# Fitting a nanobody to a bacterial toxin subunit

The target is the toxin subunit of a toxin-antitoxin system from an unclassified Caldilineaceae bacterium, possibly just one domain of it.

Target sequence: MRAANEILTILARTNPELERRFGVRRIGLYGSYACGTQTENSDIDLLVELQEPKFDVLAGLYIHMEQLLGREVDIRRLSKKIDTPFMRRIEREAFFV

The binder is a nanobody, numbered sequentially along its chain rather than by an antibody scheme.

Starting design: QVQLQESGGGLVQAGGSLRLSCAASGRSVSTIDMGWYRQAPGKERELVATILRDGSIKYADSVRGRFTIARDNAKNTVYLQMNSLNPEDTAVYYCNAEYEDRGEGFDRIYWGQGTQVTVSS

Here is the predicted structure of the unmutated complex.
């Protein structure tokens, strides 16, 4: 299992490609991998902000990130339409690169 | 949160047909964007067909004219009709759904477990 700092290093290195291919403005790690409580069955929890949501972008990003990180990911995209306490907490807790 | 269950995969001879089903629960298929993707051994998962909540449909070039995606709101199911199958269509086929989860405030994507399609020559 990768540690949080290893994942964040990978994300930081690939960030220019993520922006170019998928319009990623920010990407961050949260959840069990960010807290060090992950198990062998844990998905890597990613929080993303996209420049402009278009059809296929989130699916494409999901596929790309699973290949890059070598395990299942769970992706939440920030929606600027809705403001909830849960959204604010996750955005605050995430480690962005 | 939506749950997706694929079915309809199997073994078929080249030139044959199969219909895949993706039954959704937790949300109406009329309110979410759905699609079919496939993954052949040793390859990346790739787009096959999509149907957006507004009814817009898109196909990968490799399946256009042979595959048809359709939505049945009454059964809360999306179908992929696959005709004129060839061995290169052999793959695990995955259904997905993308929608805004208003309780969380995030857009989410969910995938089914996949169904195997094998086309023999």
């Amino acid at each position: 299992m990768r540690a949080a700092n290893e994942i964040l290093t990978i994300l930081a290195r690939t960030n220019p490609e993520l922006e170019r291919r998928f319009g990623v403005r920010r990407i961050g790690l949260y959840g069990s991998y960010a807290c060090g409580t992950q198990t062998e069955n844990s998905d890597i929890d990613l929080l993303v902000e996209l420049q402009e949501p278009k059809f296929d972008v989130l699916a494409g990003l999901y596929i790309h990130m699973e290949q890059l990180l070598g395990r299942e990911v769970d992706i939440r995209r920030l929606s600027k339409k809705i403001d909830t306490p849960f959204m604010r907490r996750i955005e605050r807790e995430a480690f962005f690169v | 949160q939506v749950q997706l269950q694929e079915s309809g995969g199997g073994l078929v001879q080249a030139g044959g047909s199969l219909r895949l089903s993706c039954a959704a629960s937790g949300r109406s298929v009329s309110t979410i964007d759905m699609g079919w993707y496939r993954q052949a051994p040793g390859k990346e998962r790739e787009l096959v067909a999509t149907i957006l909540r507004d009814g817009s449909i898109k196909y990968a070039d490799s399946v256009r004219g042979r595959f048809t995606i359709a939505r049945d709101n009454a059964k809360n199911t999306v179908y992929l009709q696959m005709n004129s199958l060839n061995p290169e269509d052999t793959a695990v086929y995955y259904c997905n759904a993308e929608y805004e989860d208003r309780g969380e405030g995030f857009d989410r994507i969910y995938w089914g477990q996949g169904t195997q399609v094998t086309v023999s020559s």

The target's site includes a helical stretch from Phe55 to Gln67, a strand from Asp74 to Leu78, and a loop leading to helical Phe86 and Met87. Every structure here is computed, and every verdict on binding is a prediction from those models rather than a measurement. The starting design is the first running best.

## Trial 1: Asp33→Val + Glu104→Asp

Problem: Would Asp33→Val + Glu104→Asp leave the nanobody binding any differently from the running best?

Solution: Yes, it is predicted to bind far more weakly. In the starting design, CDR3's Glu104 forms a salt bridge with target Arg76, makes a backbone hydrogen bond to Thr84 and rests against Phe86. CDR1's Asp33 only grazes target Phe55. The variant cannot be placed reliably on the target, so its contacts are unknown and neither change can be singled out.

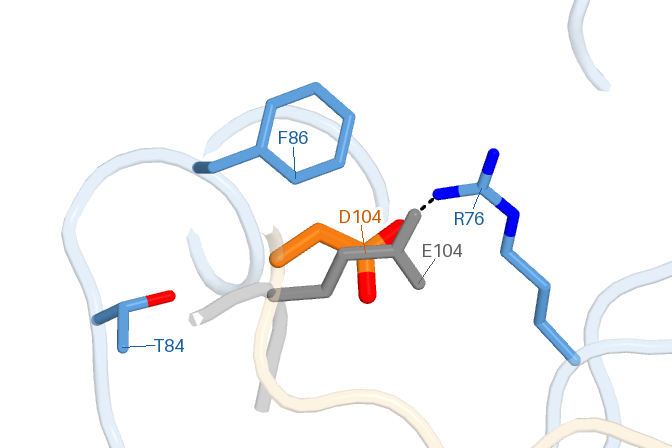
Glu104→Asp near target Arg76, Thr84 and Phe86, with the old side chain gray, the new one orange and the target's residues blue. Only one of the repeated predictions is pictured each time, with dashes for its possible hydrogen bonds; the text follows the consensus of the predictions, so the two can differ.

## Trial 2: Phe106→Trp

Problem: If we introduce Phe106→Trp, does binding go down?

Solution: Yes, predicted binding drops sharply. Phe106 in CDR3 nestles among target Leu47, Arg76, Arg77, Leu78, Phe86, Met87 and Ile90. Tryptophan keeps only Arg76, Phe86 and Met87, and framework Tyr37 loses its hydrogen bond to target Asp56. The larger ring probably cannot settle as deeply into this mostly hydrophobic pocket.

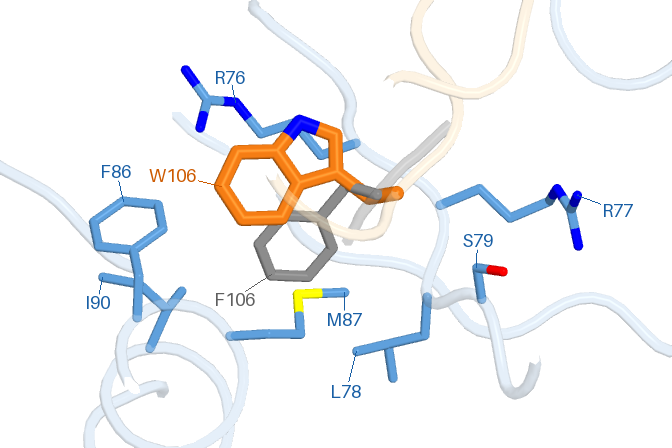
Phe106→Trp among target Arg76, Leu78, Phe86, Met87 and Ile90.

## Trial 3: Glu104→Gln

Problem: What is the expected effect of Glu104→Gln on binding?

Solution: It is expected to diminish binding. Glutamine preserves the contacts with target Thr84 and Phe86, but the salt bridge to Arg76 becomes a neutral hydrogen bond. The lost charge is the likely cost in this pose, despite a new backbone bond between binder Gly105 and target Ser79.

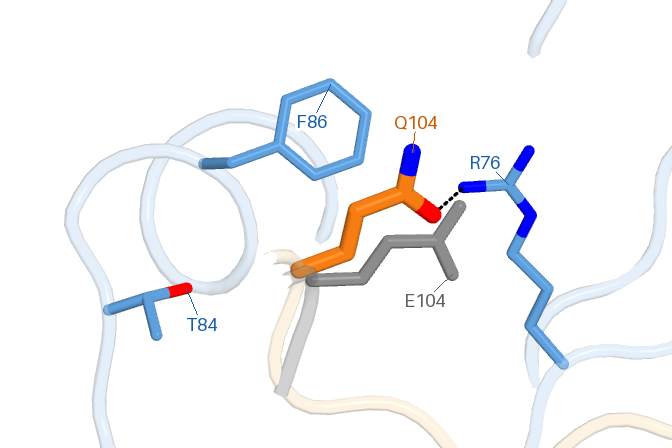
Glu104→Gln beside target Arg76, Thr84 and Phe86.

## Trial 4: Phe106→Tyr + Arg108→Gly

Problem: Does Phe106→Tyr + Arg108→Gly leave the nanobody's affinity intact?

Solution: No, predicted affinity falls steeply. Tyrosine, like tryptophan, reaches only target Arg76, Phe86 and Met87. Glycine gives up Arg108's salt bridge to target Asp74 and its packing against Arg76. The binder's Glu104 also loses its salt bridge, and Tyr37 its hydrogen bond. Either change could be responsible.

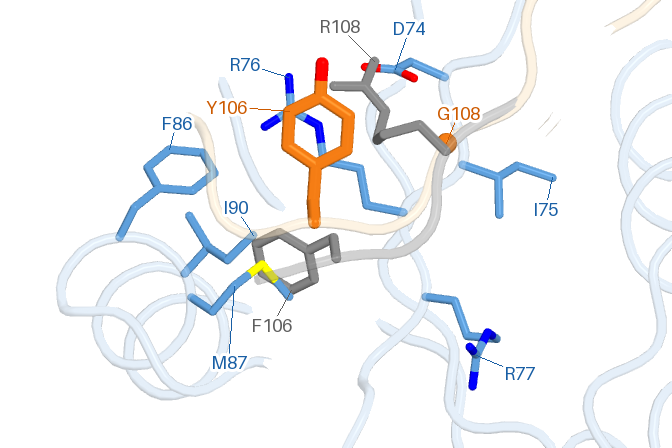
Phe106→Tyr + Arg108→Gly near target Asp74, Arg76, Phe86 and Met87.

## Trial 5: Gly105→Ser

Problem: Would Gly105→Ser make the nanobody bind any differently?

Solution: Yes, far more weakly in the model. Gly105 in CDR3 skims target Ser79, Ile82, Thr84 and Met87. Serine gains contact with Ile82, but binder Tyr37, Glu98 and Glu104 let go of target Asp56, Leu58 and Thr84, respectively. In this design, even a small side chain seems to shift the binder.

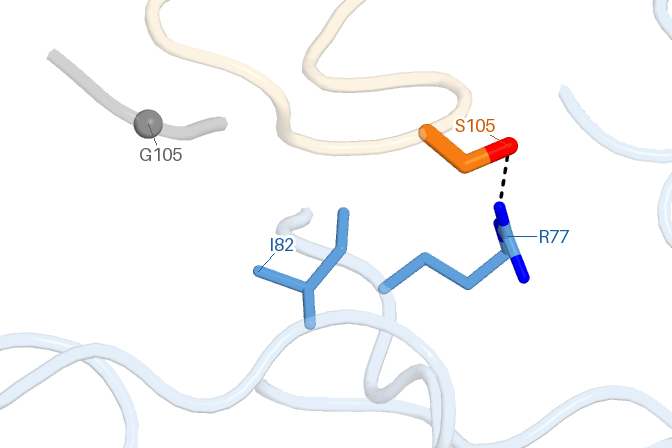
Gly105→Ser near target Arg77 and Ile82, with the old binder laid onto the new pose.

## Trial 6: Gly105→Gln + Phe106→His

Problem: With Gly105→Gln + Phe106→His, does binding go down?

Solution: Yes, computed binding drops a long way. Glutamine leans on target Thr84, while histidine hydrogen-bonds to Arg76 and abandons Phe106's hydrophobic partners. Binder Glu104 loses its bond to target Thr84 too. A polar ring plausibly suits the pocket poorly, though the glutamine may share the blame.

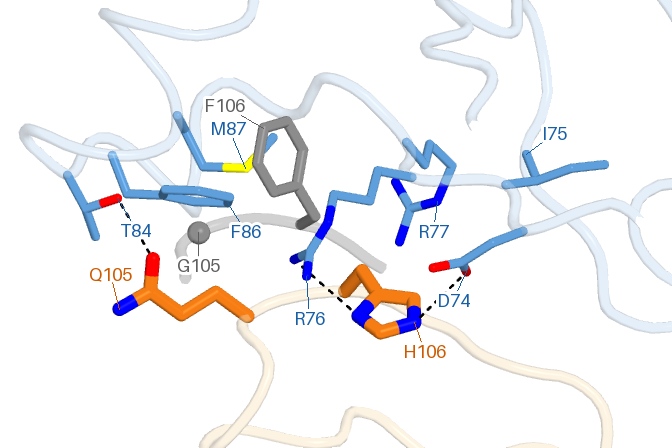
Gly105→Gln + Phe106→His near target Arg76, Thr84, Phe86 and Met87.

## Trial 7: Met34→Ala + Arg102→Gln

Problem: What should we expect Met34→Ala + Arg102→Gln to do to binding?

Solution: The pair is expected to enhance binding, and this becomes the running best. Met34 in CDR1 has no stable target contact, and alanine merely brushes target Phe55. CDR3 position 102 stays at the fringe of target Ile82.

The larger differences lie elsewhere. Binder Asn96 meets target Phe55, Gly105 pairs its backbone with target Ser79, and Glu104 bonds to the backbone of target Phe86. The Tyr37 hydrogen bond and Glu104 salt bridge disappear, so neither looks indispensable. The changes may let CDR3 reseat, but their contributions cannot be separated.

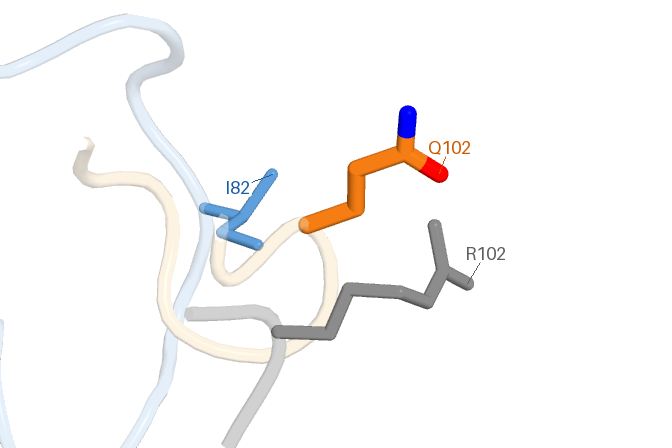
Arg102→Gln beside target Ile82.

## Trial 8: Asp107→Ser

Problem: Does Asp107→Ser leave affinity unchanged?

Solution: No, predicted affinity increases, and the change joins the running best. Asp107 in CDR3 holds target Arg77 through a backbone hydrogen bond and a salt bridge. Serine keeps the backbone pairing and hydrogen-bonds to the arginine, while binder Glu98 takes up the salt bridge. Binder Arg108 also settles against target Arg76. A small, neutral residue may free Arg77 to pair with the glutamate.

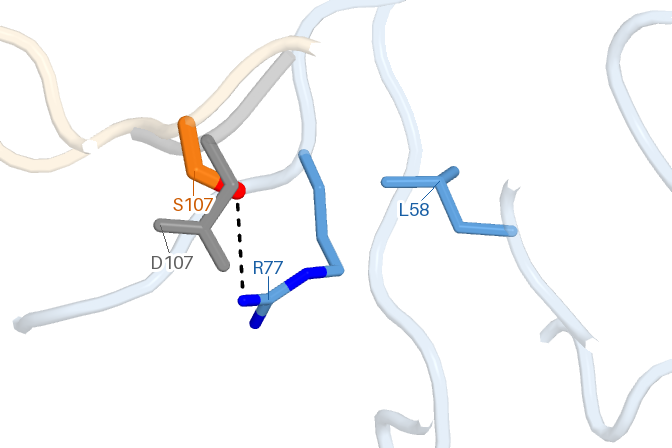
Asp107→Ser near target Arg77 and Leu58.

## Trial 9: Glu98→Gly

Problem: Would Glu98→Gly bind any differently from the running best?

Solution: Yes, the prediction is weaker binding. CDR3's Glu98 lies against target Phe55 and Leu58 while its charged tip reaches Arg77. Glycine can do neither job, and binder Gly105 loses its bonds to target Ser79. New hydrogen bonds from binder Glu104 apparently fail to compensate.

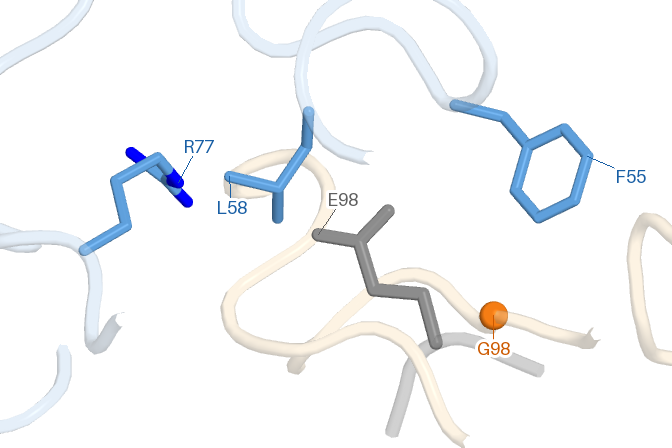
Glu98→Gly near target Phe55, Leu58 and Arg77.

## Trial 10: Leu52→Phe + Asn96→Asp

Problem: If we make Leu52→Phe + Asn96→Asp, does binding go down?

Solution: No, predicted binding holds about steady, and the running best stays. Leu52 in CDR2 touches target Phe55, whereas phenylalanine only skirts Phe55 and Asp56. At CDR3 position 96, aspartate meets Phe55 just as the similarly shaped asparagine does. The extra ring and charge find no new partner to grip.

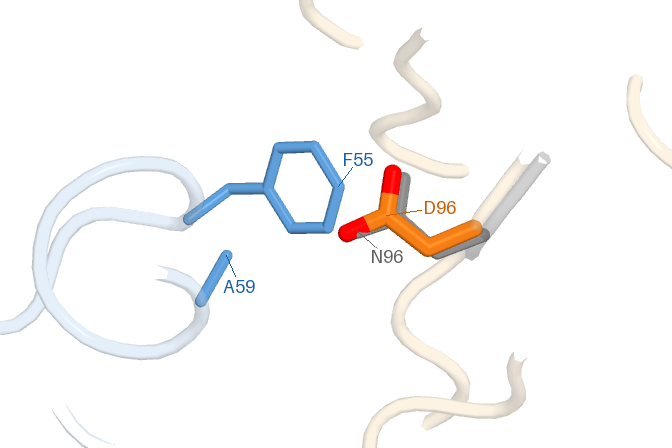
Asn96→Asp near target Phe55 and Ala59.

## Trial 11: Tyr99→Phe

Problem: What is the expected effect of Tyr99→Phe?

Solution: Essentially no effect on binding is expected, and the change is not kept. Neither ring at this CDR3 position makes lasting contact with the target, so the hydroxyl probably matters little. Binder Glu104 slips off target Phe86 without evident cost.

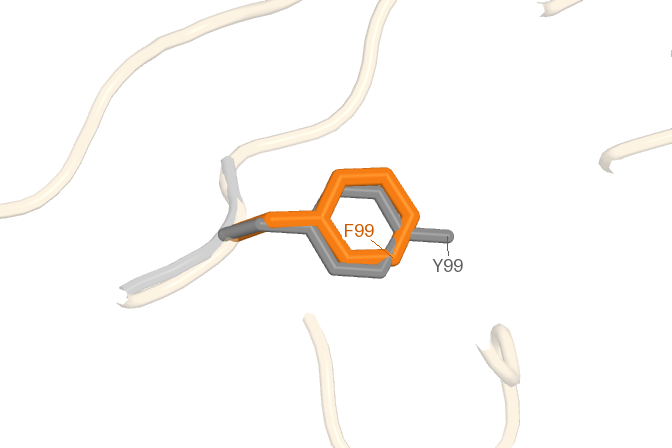
Tyr99→Phe, with no target residue close enough to be drawn.

## Trial 12: Ala34→Phe + Glu98→Asp

Problem: Does affinity survive Ala34→Phe + Glu98→Asp intact?

Solution: No, modelled affinity drops heavily. Phenylalanine gets no better hold on target Phe55 than alanine does. The shorter aspartate keeps Phe55 but loses Leu58 and the Arg77 salt bridge, even as binder Glu104 regains its bridge to target Arg76. Lost reach at 98 fits the glycine result, although bulk at 34 may also hurt.

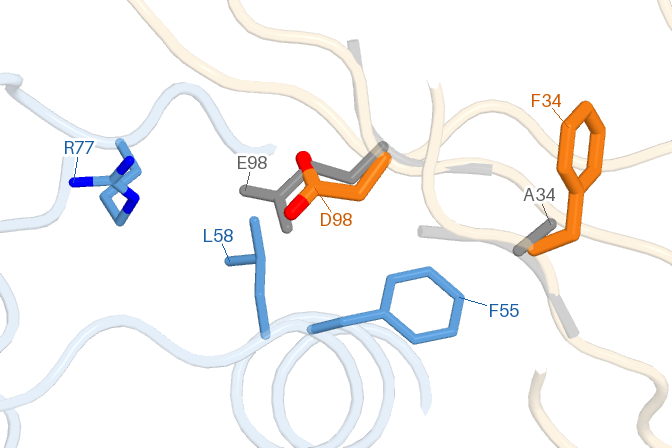
Ala34→Phe + Glu98→Asp near target Phe55, Leu58 and Arg77.

## Trial 13: Asp33→Tyr

Problem: Would Asp33→Tyr alter how the nanobody binds?

Solution: Yes, it is predicted to bind more weakly. In the running best, Asp33 sits against target Phe55, but tyrosine lies against Asp56 instead. Binder Ile32 picks up Phe55 while Thr50 and Asn96 lose it, suggesting that the ring disturbs the group surrounding that target residue.

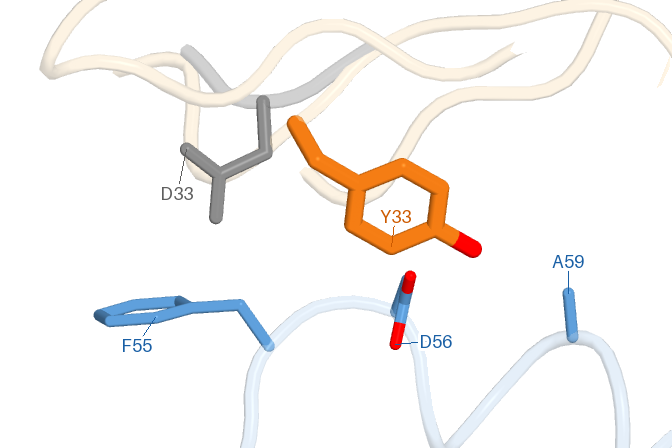
Asp33→Tyr near target Phe55, Asp56 and Ala59.

## Trial 14: Gly105→Ser

Problem: If Gly105→Ser goes into the current running best, does binding go down?

Solution: No, computed binding stays about level, and glycine is retained. Gly105 now pairs its backbone with target Ser79 and Lys80. Serine preserves those bonds, adds others to the backbone of Lys80 and Ile82, and touches Met87, all without a net gain. The contrast with trial 5 suggests that the reseated loop has room for it.

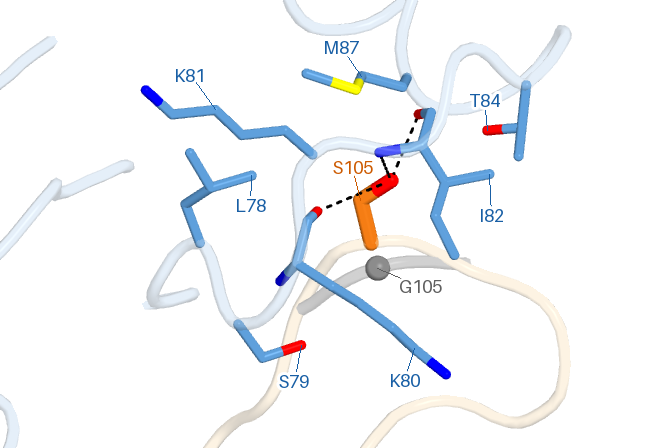
Gly105→Ser beside target Ser79, Lys80, Ile82 and Met87.

## Trial 15: Asp33→Leu

Problem: What effect should Asp33→Leu have on binding?

Solution: It is expected to reduce binding. Leucine contacts target Phe55 as aspartate does, but binder Glu98 and Ile109 lose their hold on that ring. As with tyrosine, a bulkier, greasier residue seems to displace other partners of Phe55.

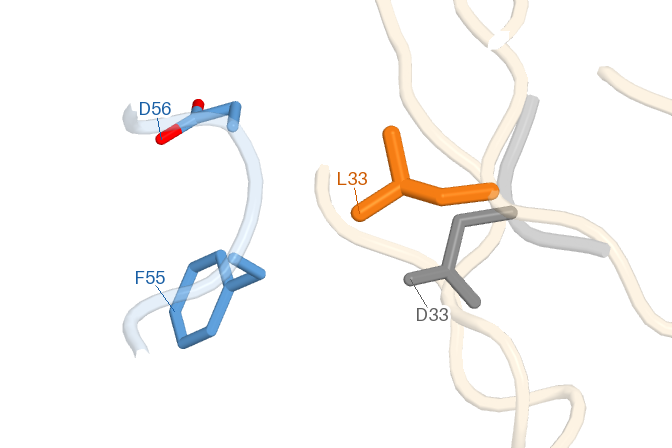
Asp33→Leu near target Phe55 and Asp56.

## Trial 16: Ala34→Ile + Ile109→Glu

Problem: Does Ala34→Ile + Ile109→Glu preserve affinity?

Solution: No, predicted affinity falls greatly. Ile109 in CDR3 covers target Phe55, Leu58 and Ala59, while Ala34 sits at the edge of Phe55. The variant yields no trustworthy bound structure. A charge on that hydrophobic patch is a plausible cause, but the larger residue at 34 cannot be excluded.

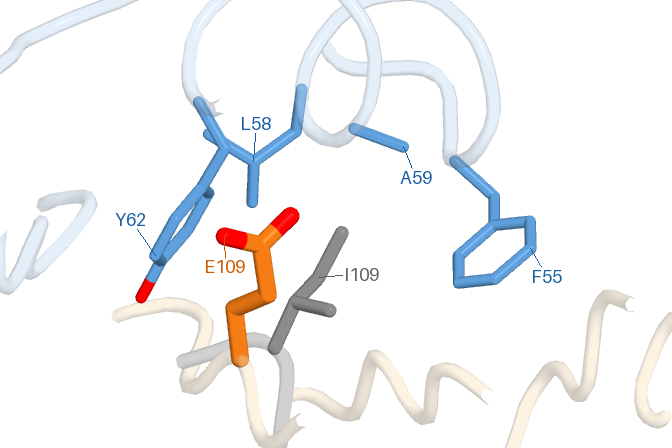
Ile109→Glu near target Phe55, Leu58, Ala59 and Tyr62, with the variant laid onto the earlier design's pose.

## Trial 17: Gly105→Tyr + Arg108→Phe

Problem: Would Gly105→Tyr + Arg108→Phe bind any differently from the running best?

Solution: Yes, much more weakly by prediction. Tyrosine spreads over target Ile82, Thr84 and Met87 but loses the backbone bond to Lys80. Phenylalanine stays against target Arg76 yet cannot form Arg108's salt bridge with Asp74. The added packing probably fails to repay the lost polar contacts, though the changes are not tested separately.

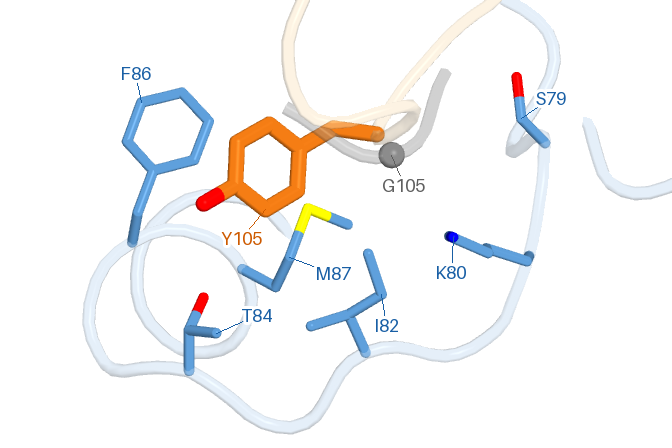
Gly105→Tyr near target Ser79, Lys80, Ile82, Thr84 and Met87.

## What this target wants

The overall best is the design from trial 8, carrying Met34→Ala + Arg102→Gln + Asp107→Ser. It is predicted to bind far better than the start, with a confidently modelled interface.

Final design: QVQLQESGGGLVQAGGSLRLSCAASGRSVSTIDAGWYRQAPGKERELVATILRDGSIKYADSVRGRFTIARDNAKNTVYLQMNSLNPEDTAVYYCNAEYEDQGEGFSRIYWGQGTQVTVSS

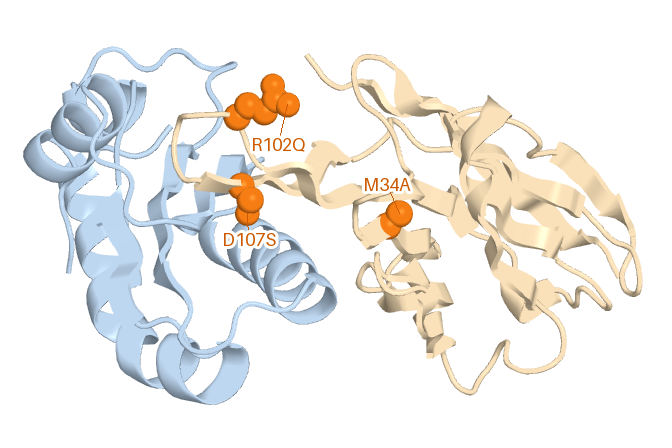
The final complex, with the target pale blue, the binder pale orange and the side chains that differ from the start shown as orange spheres.

On the target's helix, the predictions favor hydrophobic cover. Binder Ile109 lies over target Phe55, Leu58 and Ala59, and framework Tyr37 and Trp111 cover target Ala59 and Ile63. Binder position 33 does better with aspartate than with leucine or tyrosine. Alanine is the preferred choice at 34, though that position is only tested in paired changes.

Along the target's strand and loop, they favor backbone pairing backed by well-placed charges. That means a long, acidic Glu98 and a small, polar Ser107 for target Arg77, and Arg108 for target Asp74. Binder position 105 suits glycine, with serine tolerated only in the later design. Position 106 suits phenylalanine, which ends up against target Arg76 and Phe86, and glutamate beats glutamine at 104 in the starting design.

The predictions argue against larger or more polar rings at binder position 106 and against shortening Glu98. With less certainty, they also discourage bulk at 34 or 105, removing Arg108 and putting a charge at 109.